Q: The target is Extracellular endo-alpha-(1->5)-L-arabinanase C-terminal domain-containing protein, from Gammaproteobacteria.

Target sequence: MKKLISLCVFAMVSNSVSAFESQDLNGIWCFYEQEGAGNTVEEKVTITLNDDGTYKWSDVFWKQDGTWSVADDKLIMSDVGSHKLVSVTADKVEMTRGSTMRMRKGACS

Starting nanobody, numbered sequentially along the chain: QVQLQESGGGLVQAGGSLRLSCAASGSKYKILRAGWYRQAPGKQREFVAISIGGIAEYAGSVKGRFTISRDNAKNTVYLQMNSLEPEDTAVYYCNVKIKFFYYWGQGTQVTVSA

Co-folded model of the target and the binder:
């Protein structure tokens, strides 16, 4: 089904740029959907982005810790990669790196 | 960079069999989850089969006729398709999860003639 991608709060953001800061992303997120090449697949990965710059990636089949940061419009997680942030709200994140990742606030159930 | 190479499609008569392969290159990590999807002309892409942790699930229209399997040493996923029917005609796409993400193949055509 579909999803709502909503938007950017500021289509005309005042320009700039680095519109995203680490505190916008700090917290626990559920990566629940990946979309690419015309396909959507359900995910269930809890990603914890700690305020000390560490992350935990927790999937049933893969668990890994590493470091993260936000630079410009990108969320950077060591080993995972650098994703362009498309939309960040208090309870949702959409970001891309070839395909789109969608996350919602809170651990996956 | 992970890339998927699909093969094994082609033209076959109804009642026949084909085995599709989807080989992942560019990563030494094993496939954690694998799936096959298909899209017939004019239709939306639909689920065919998925393999997670050694457990397989199938769409009802193919259960009993299709089998998904994996060879982890070759980082390859297979779809064995038996008792093919004309309604199985479609482009088949593999989808695999390696480490953090899913990757999709470019598709391979399967055509089943009456």
């Amino acid at each position: 089904m579909k999803k709502l991608i909503s938007l950017c709060v500021f289509a005309m953001v005042s320009n700039s740029v680095s519109a995203f800061e680490s505190q916008d992303l700090n917290g626990i997120w559920c990566f629940y959907e990946q979309e690419g090449a015309g396909n959507t697949v359900e995910e269930k990965v809890t990603i914890t982005l700690n305020d000390d710059g560490t992350y935990k990636w927790s999937d049933v089949f893969w668990k890994q810790d590493g470091t993260w940061s936000v630079a410009d419009d990108k969320l950077i997680m060591s080993d995972v990669g650098s994703h362009k942030l498309v939309s960040v709200t208090a309870d949702k994140v959409e970001m891309t790196r070839g395909s789109t990742m969608r996350m919602r606030k809170g651990a996956c159930s | 960079q992970v890339q998927l190479q699909e093969s094994g499609g082609g033209l076959v008569q109804a009642g026949g069999s084909l085995r599709l392969s989807c080989a992942a290159s560019g990563s030494k990590y094993k496939i954690l989850r694998a799936g096959w999807y298909r899209q017939a002309p004019g239709k939306q892409r639909e689920f065919v089969a998925i393999s997670i942790g050694g457990i397989a699930e199938y769409a009802g229209s193919v259960k009993g006729r299709f089998t998904i399997s994996r060879d982890n040493a070759k980082n390859t996923v297979y779809l064995q398709m038996n008792s093919l029917e004309p309604e199985d005609t479609a482009v088949y796409y593999c989808n695999v999860k390696i480490k953090f993400f899913y990757y999709w193949g470019q598709g391979t055509q399967v055509t089943v003639s009456a």

A: All structures and changes in binding described here are computational predictions, unconfirmed by measurement.

Q: What does the binder edit F100L do?

A: F100, in CDR3, nestles among the target's W57, W62, Q64, D79 and V80. With leucine, predicted binding is much weaker. L100 loses target D79, and the binder's neighboring F101 loses target F31 and Q34, although binder K97 gains target F61. The ring probably both fills this site and positions its neighbor.

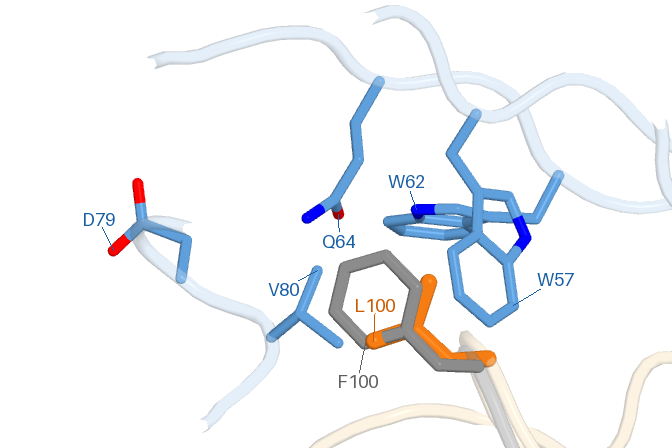
F100L, with the old side chain gray, the new one orange, and target W57, W62, Q64, D79 and V80 blue. Throughout, dashed lines are the polar contacts of just the one model drawn; only those that persist from model to model count as bonds in the text.

Q: How about N95R?

A: N95, also in CDR3, only grazes the target's V41. Predicted binding is weaker, even though R95 rests against that valine and binder R33 gains a salt bridge to target D59. Those gains don't explain the result; a charge beside a hydrophobic side chain may be costly.

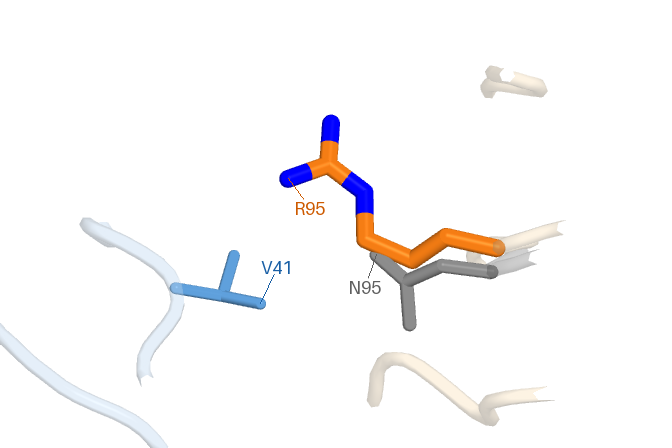
N95R beside target V41.

Q: What if L32V, G53D, K99E and Y102L come together?

A: L32 in CDR1 touches target F61 and W62, while G53 in CDR2 has no consistent partner. In CDR3, K99 lies against target W62, and Y102 meets target V41 and E43, with a backbone hydrogen bond to Q34. This mutant has much weaker predicted binding and no reliable placement. The added acids may suit this already acidic surface poorly, but no edit can be singled out.

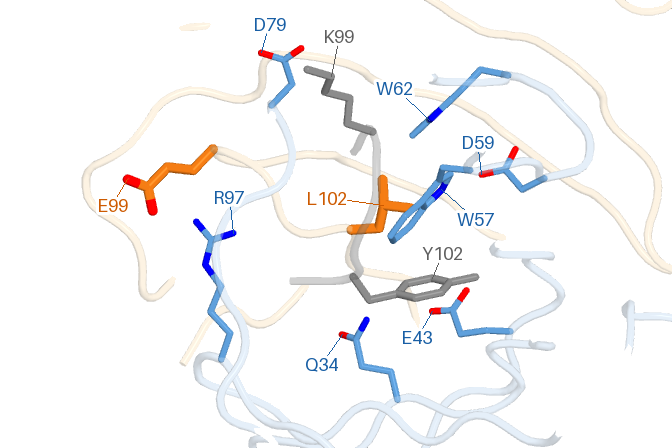
Y102L and K99E with target Q34, E43, D59, W62 and D79.

Q: And L32F, R33Y, F100L and F101S?

A: Besides L32 and F100, this changes R33 in CDR1, which brushes target E42, and F101, which sits among target F31, Q34, W57, V80, H83 and M101. Predicted binding is far weaker, and the pose is uncertain. Removing both CDR3 phenylalanines is a likely cause, since F100L is damaging even alone.

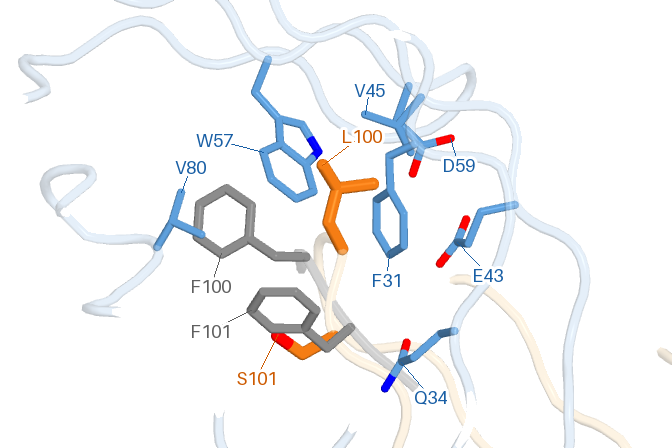
F100L and F101S, overlaid on the earlier design's pose, with target F31, Q34, W57 and V80.

Q: What happens with I52F, K99G, F100L and Y102D?

A: I52, in CDR2, leans on target F61, while the other three residues reach target W62, W57 and Q34, among others. The combination makes predicted binding much weaker, with no dependable pose. Beyond the cost of F100L, glycine may loosen the loop and aspartate may repel target E43.

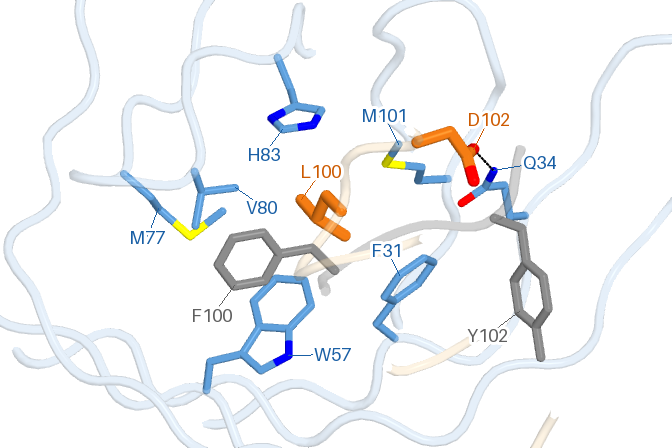
F100L and Y102D with target F31, Q34, W57 and V80.

Q: What about L32W alone?

A: L32 spans the target's F61 and W62. Tryptophan gives weaker predicted binding and touches only F61 of that pair. Its large, rigid ring may fit less comfortably here than a compact aliphatic side chain.

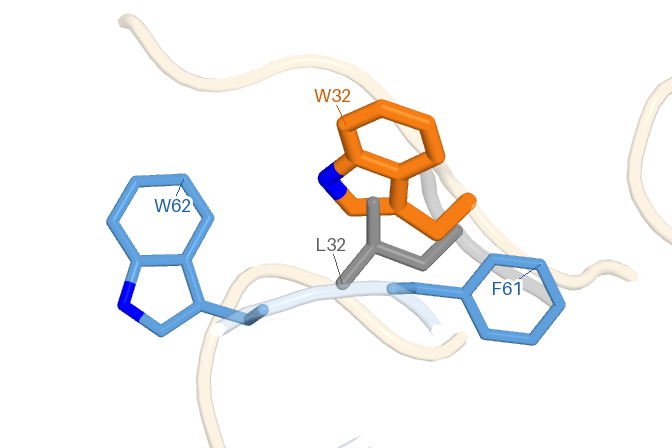
L32W beside target F61 and W62.

Q: How do R33I, E57D, F100A and Y102R fare?

A: R33 skims target E42, and E57 in CDR2 makes no lasting contact. F100 occupies the site around target W57, and Y102 lies along target V41 and E43. Predicted binding is much weaker, and the new contacts cannot be assigned reliably. Shrinking F100 to alanine plausibly leaves a hydrophobic gap, though the other edits may contribute.

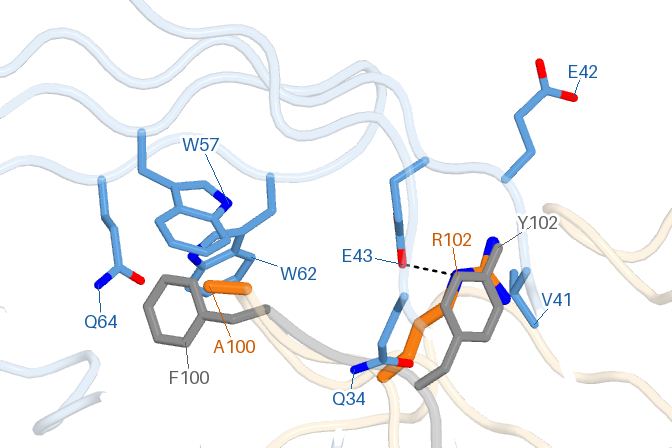
F100A and Y102R with target Q34, V41, E43, W57 and W62.

Q: And F100N?

A: The phenylalanine lies against target W57, W62, Q64, D79 and V80. Replacing it leaves predicted binding far weaker. N100 retains only target W57 and V80, and binder F101 loses target Q34. A small polar amide seems a poor match for broad tryptophan surfaces.

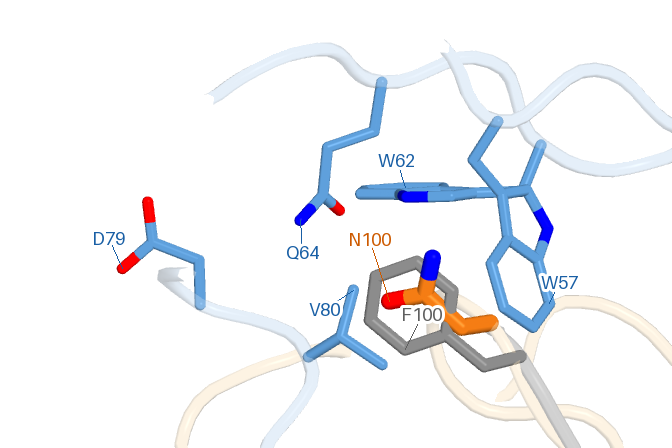
F100N among target W57, W62, Q64, D79 and V80.

Q: What comes of L32I, R33I, I52V and K99R?

A: L32 and I52 share target F61, L32 and K99 share target W62, and R33 hardly reaches target E42. Predicted binding is much stronger, so this becomes the best design so far, with all four edits carried forward. I32, I33 and V52 all meet target F61; R99 keeps target W62, while I32 gives it up. A cluster of branched hydrophobic side chains probably covers the target's F61 well, but no single edit can take the credit.

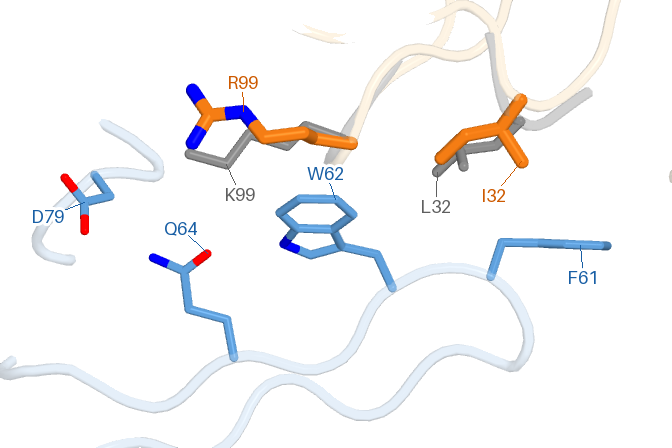
K99R and L32I with target F61, W62, Q64 and D79.

Q: On that design, what do I33Y, N95V, K97R and F100L do?

A: I33 touches target F61, N95 grazes target V41, and F100 sits by target W57 and W62. K97, in CDR3, forms salt bridges with target E43 and D59. The mutant's predicted binding is much weaker, and its placement is unresolved. F100L is again suspect, and arginine, despite keeping the charge, may fit the acidic pair differently.

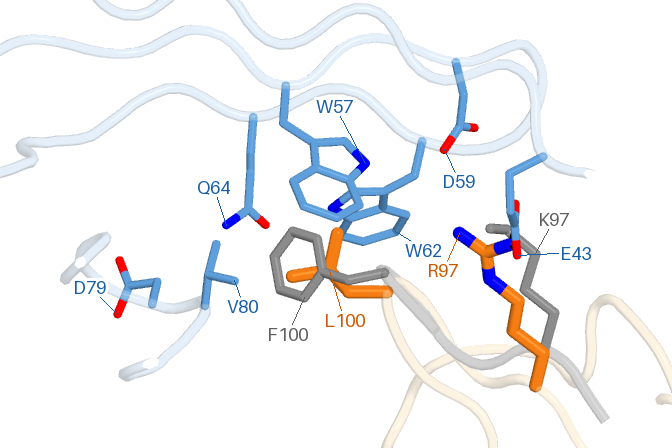
F100L and K97R with target E43, W57, D59 and W62.

Q: What does F100W change?

A: F100 still contacts target W57, W62, Q64, D79 and V80. With the larger ring, predicted binding is far weaker. W100 keeps those partners, but the binder's Y29, in CDR1, loses target W62. The extra bulk may disturb the surrounding fit, suggesting that size matters as well as aromatic character.

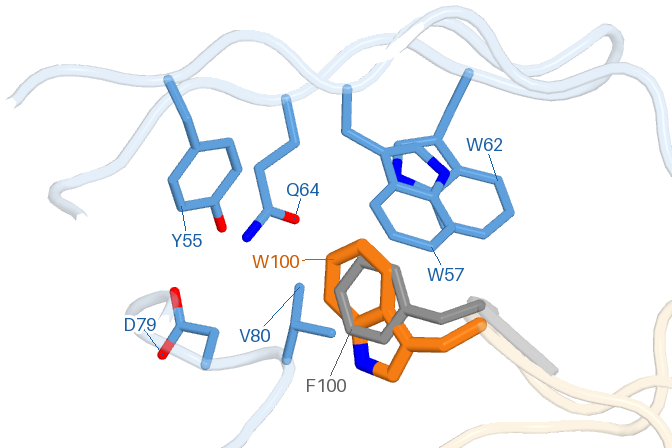
F100W among target Y55, W57, W62, Q64, D79 and V80.

Q: How about Y29L, I33P, R99Y and F101N?

A: Y29 and R99 touch target W62, I33 touches target F61, and F101 fills the site around target F31 and W57. Much weaker binding is predicted, with no trustworthy pose. Asparagine may leave that site unfilled and proline may distort CDR1, but their effects cannot be separated.

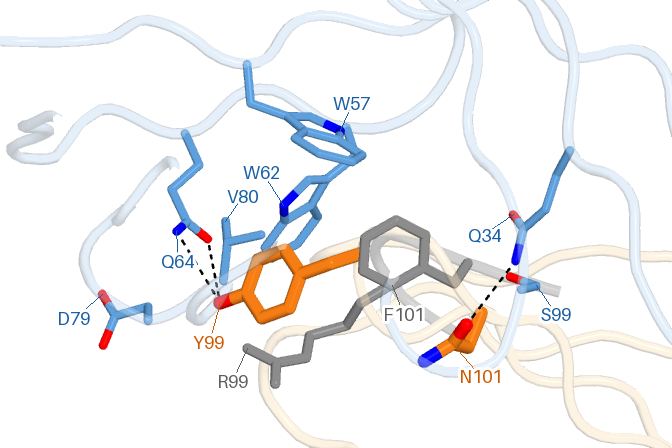
F101N and R99Y with target Q34, W57, W62 and V80.

Q: And F100R?

A: The original ring rests on target W57, W62, V80 and their neighbors. Arginine makes predicted binding much weaker, and no clear binding arrangement emerges. Burying its charge among these hydrophobic residues is probably unfavorable, even with target D79 nearby.

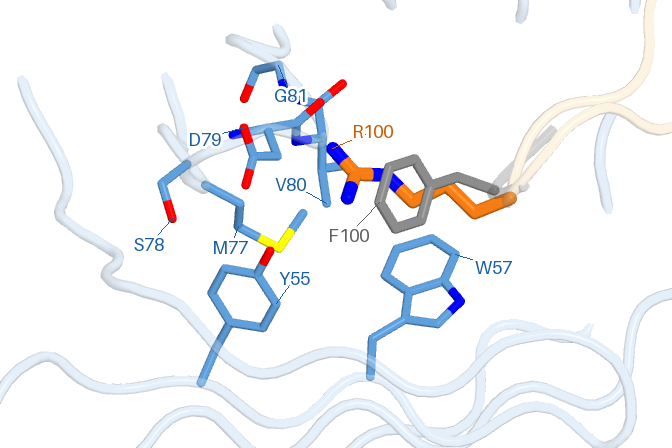
F100R, overlaid on the earlier design's pose, with target Y55, W57, D79 and V80.

Q: What happens with Y102M?

A: Y102 contacts target V41 and E43 and has a backbone hydrogen bond to target Q34. Predicted binding is weaker. M102 keeps that bond and target V41 but loses E43. Elsewhere, binder I32 gains target W62, while the binder's framework R45 stops packing against target N39. Methionine may lack the polar ring that suits the target's glutamate.

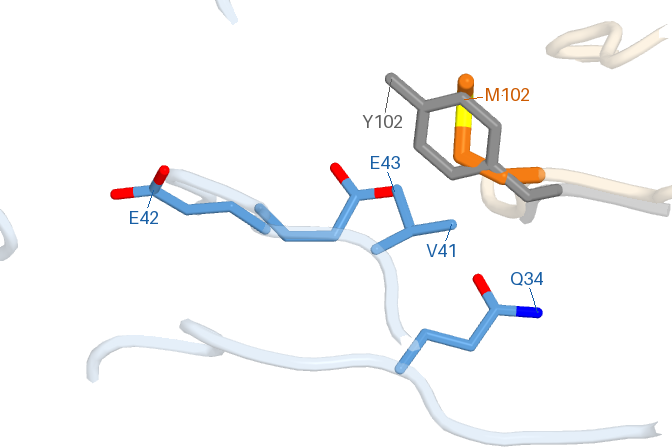
Y102M with target Q34, V41, E42 and E43.

Q: What about N95M?

A: N95 makes only glancing contact with target V41. Predicted binding is stronger, and N95M joins the best design so far. M95 still just brushes that valine, while binder K97 gains contact with target F61. The contacts offer little explanation; an uncharged, hydrophobic side chain may support CDR3 better than asparagine or arginine does.

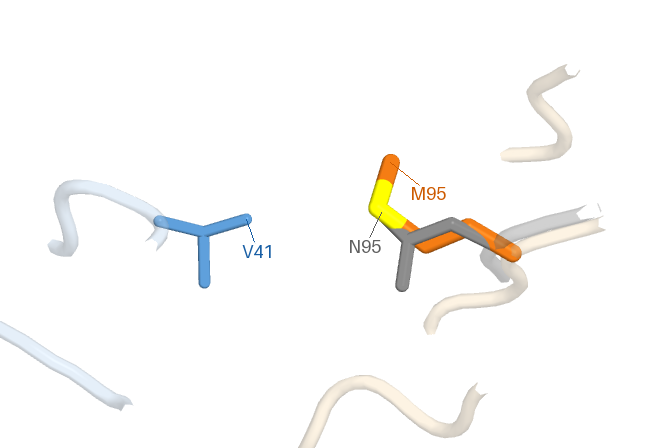
N95M beside target V41.

Q: What does F101S do on its own?

A: F101 is surrounded by target F31, Q34, W57, V80, H83 and M101. With serine, predicted binding is far weaker and the binder cannot be placed with confidence. This isolated edit suggests that the ring is an anchor that a small hydroxyl side chain cannot replace.

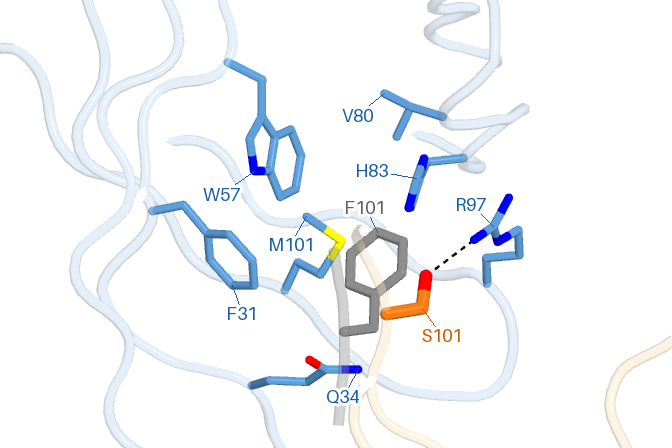
F101S among target F31, Q34, W57, V80, H83 and M101.

Q: And Y102H?

A: The tyrosine lies along target V41 and E43, with its backbone bond to Q34. Predicted binding is about the same, so Y102 stays. H102 preserves the contacts with target Q34 and V41 and hydrogen-bonds to E43. Engaging that glutamate may be why histidine substitutes better than methionine.

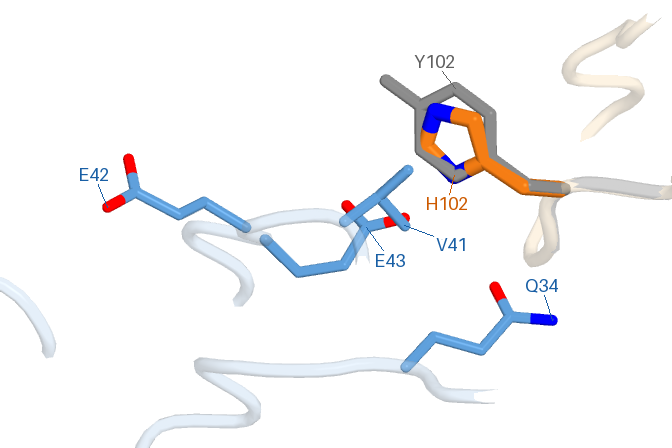
Y102H with target Q34, V41, E42 and E43.

Q: Which design is best overall?

A: The one carrying L32I, R33I, I52V, N95M and K99R. Its predicted binding is much stronger than the starting design's, and its interface is modelled with confidence.

Its sequence: QVQLQESGGGLVQAGGSLRLSCAASGSKYKIIIAGWYRQAPGKQREFVAISVGGIAEYAGSVKGRFTISRDNAKNTVYLQMNSLEPEDTAVYYCMVKIRFFYYWGQGTQVTVSA

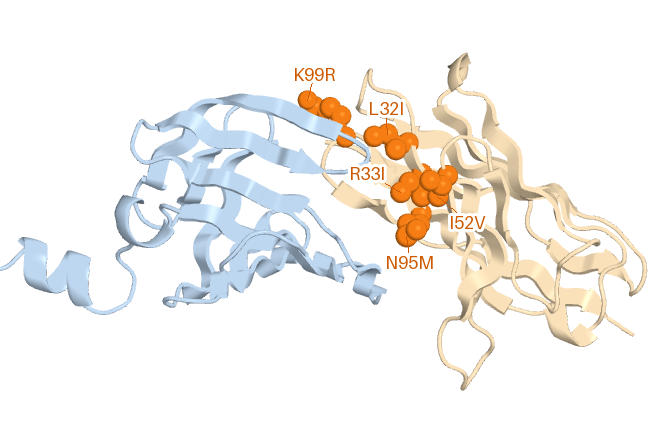
The whole final complex, with the target pale blue, the binder pale orange, and side chains that differ from the start as orange spheres.

Q: What does this target want from a binder?

A: The predictions favor phenylalanines at binder positions 100 and 101, covering the hydrophobic surface around target W57 and V80. They also favor, as a set, compact branched residues at 32, 33 and 52 against target F61, with R99 joining Y29 on target W62. Methionine suits binder position 95, and tyrosine or histidine suits 102.

The best model retains binder K97's salt bridges to target E43 and D59, and framework R45 and W104 against target N39, although no single edit tests their importance.

The predictions argue against smaller, larger or charged replacements for the binder's F100, and against serine at 101. Tryptophan at 32, arginine at 95 and methionine at 102 carry lesser but clear predicted costs.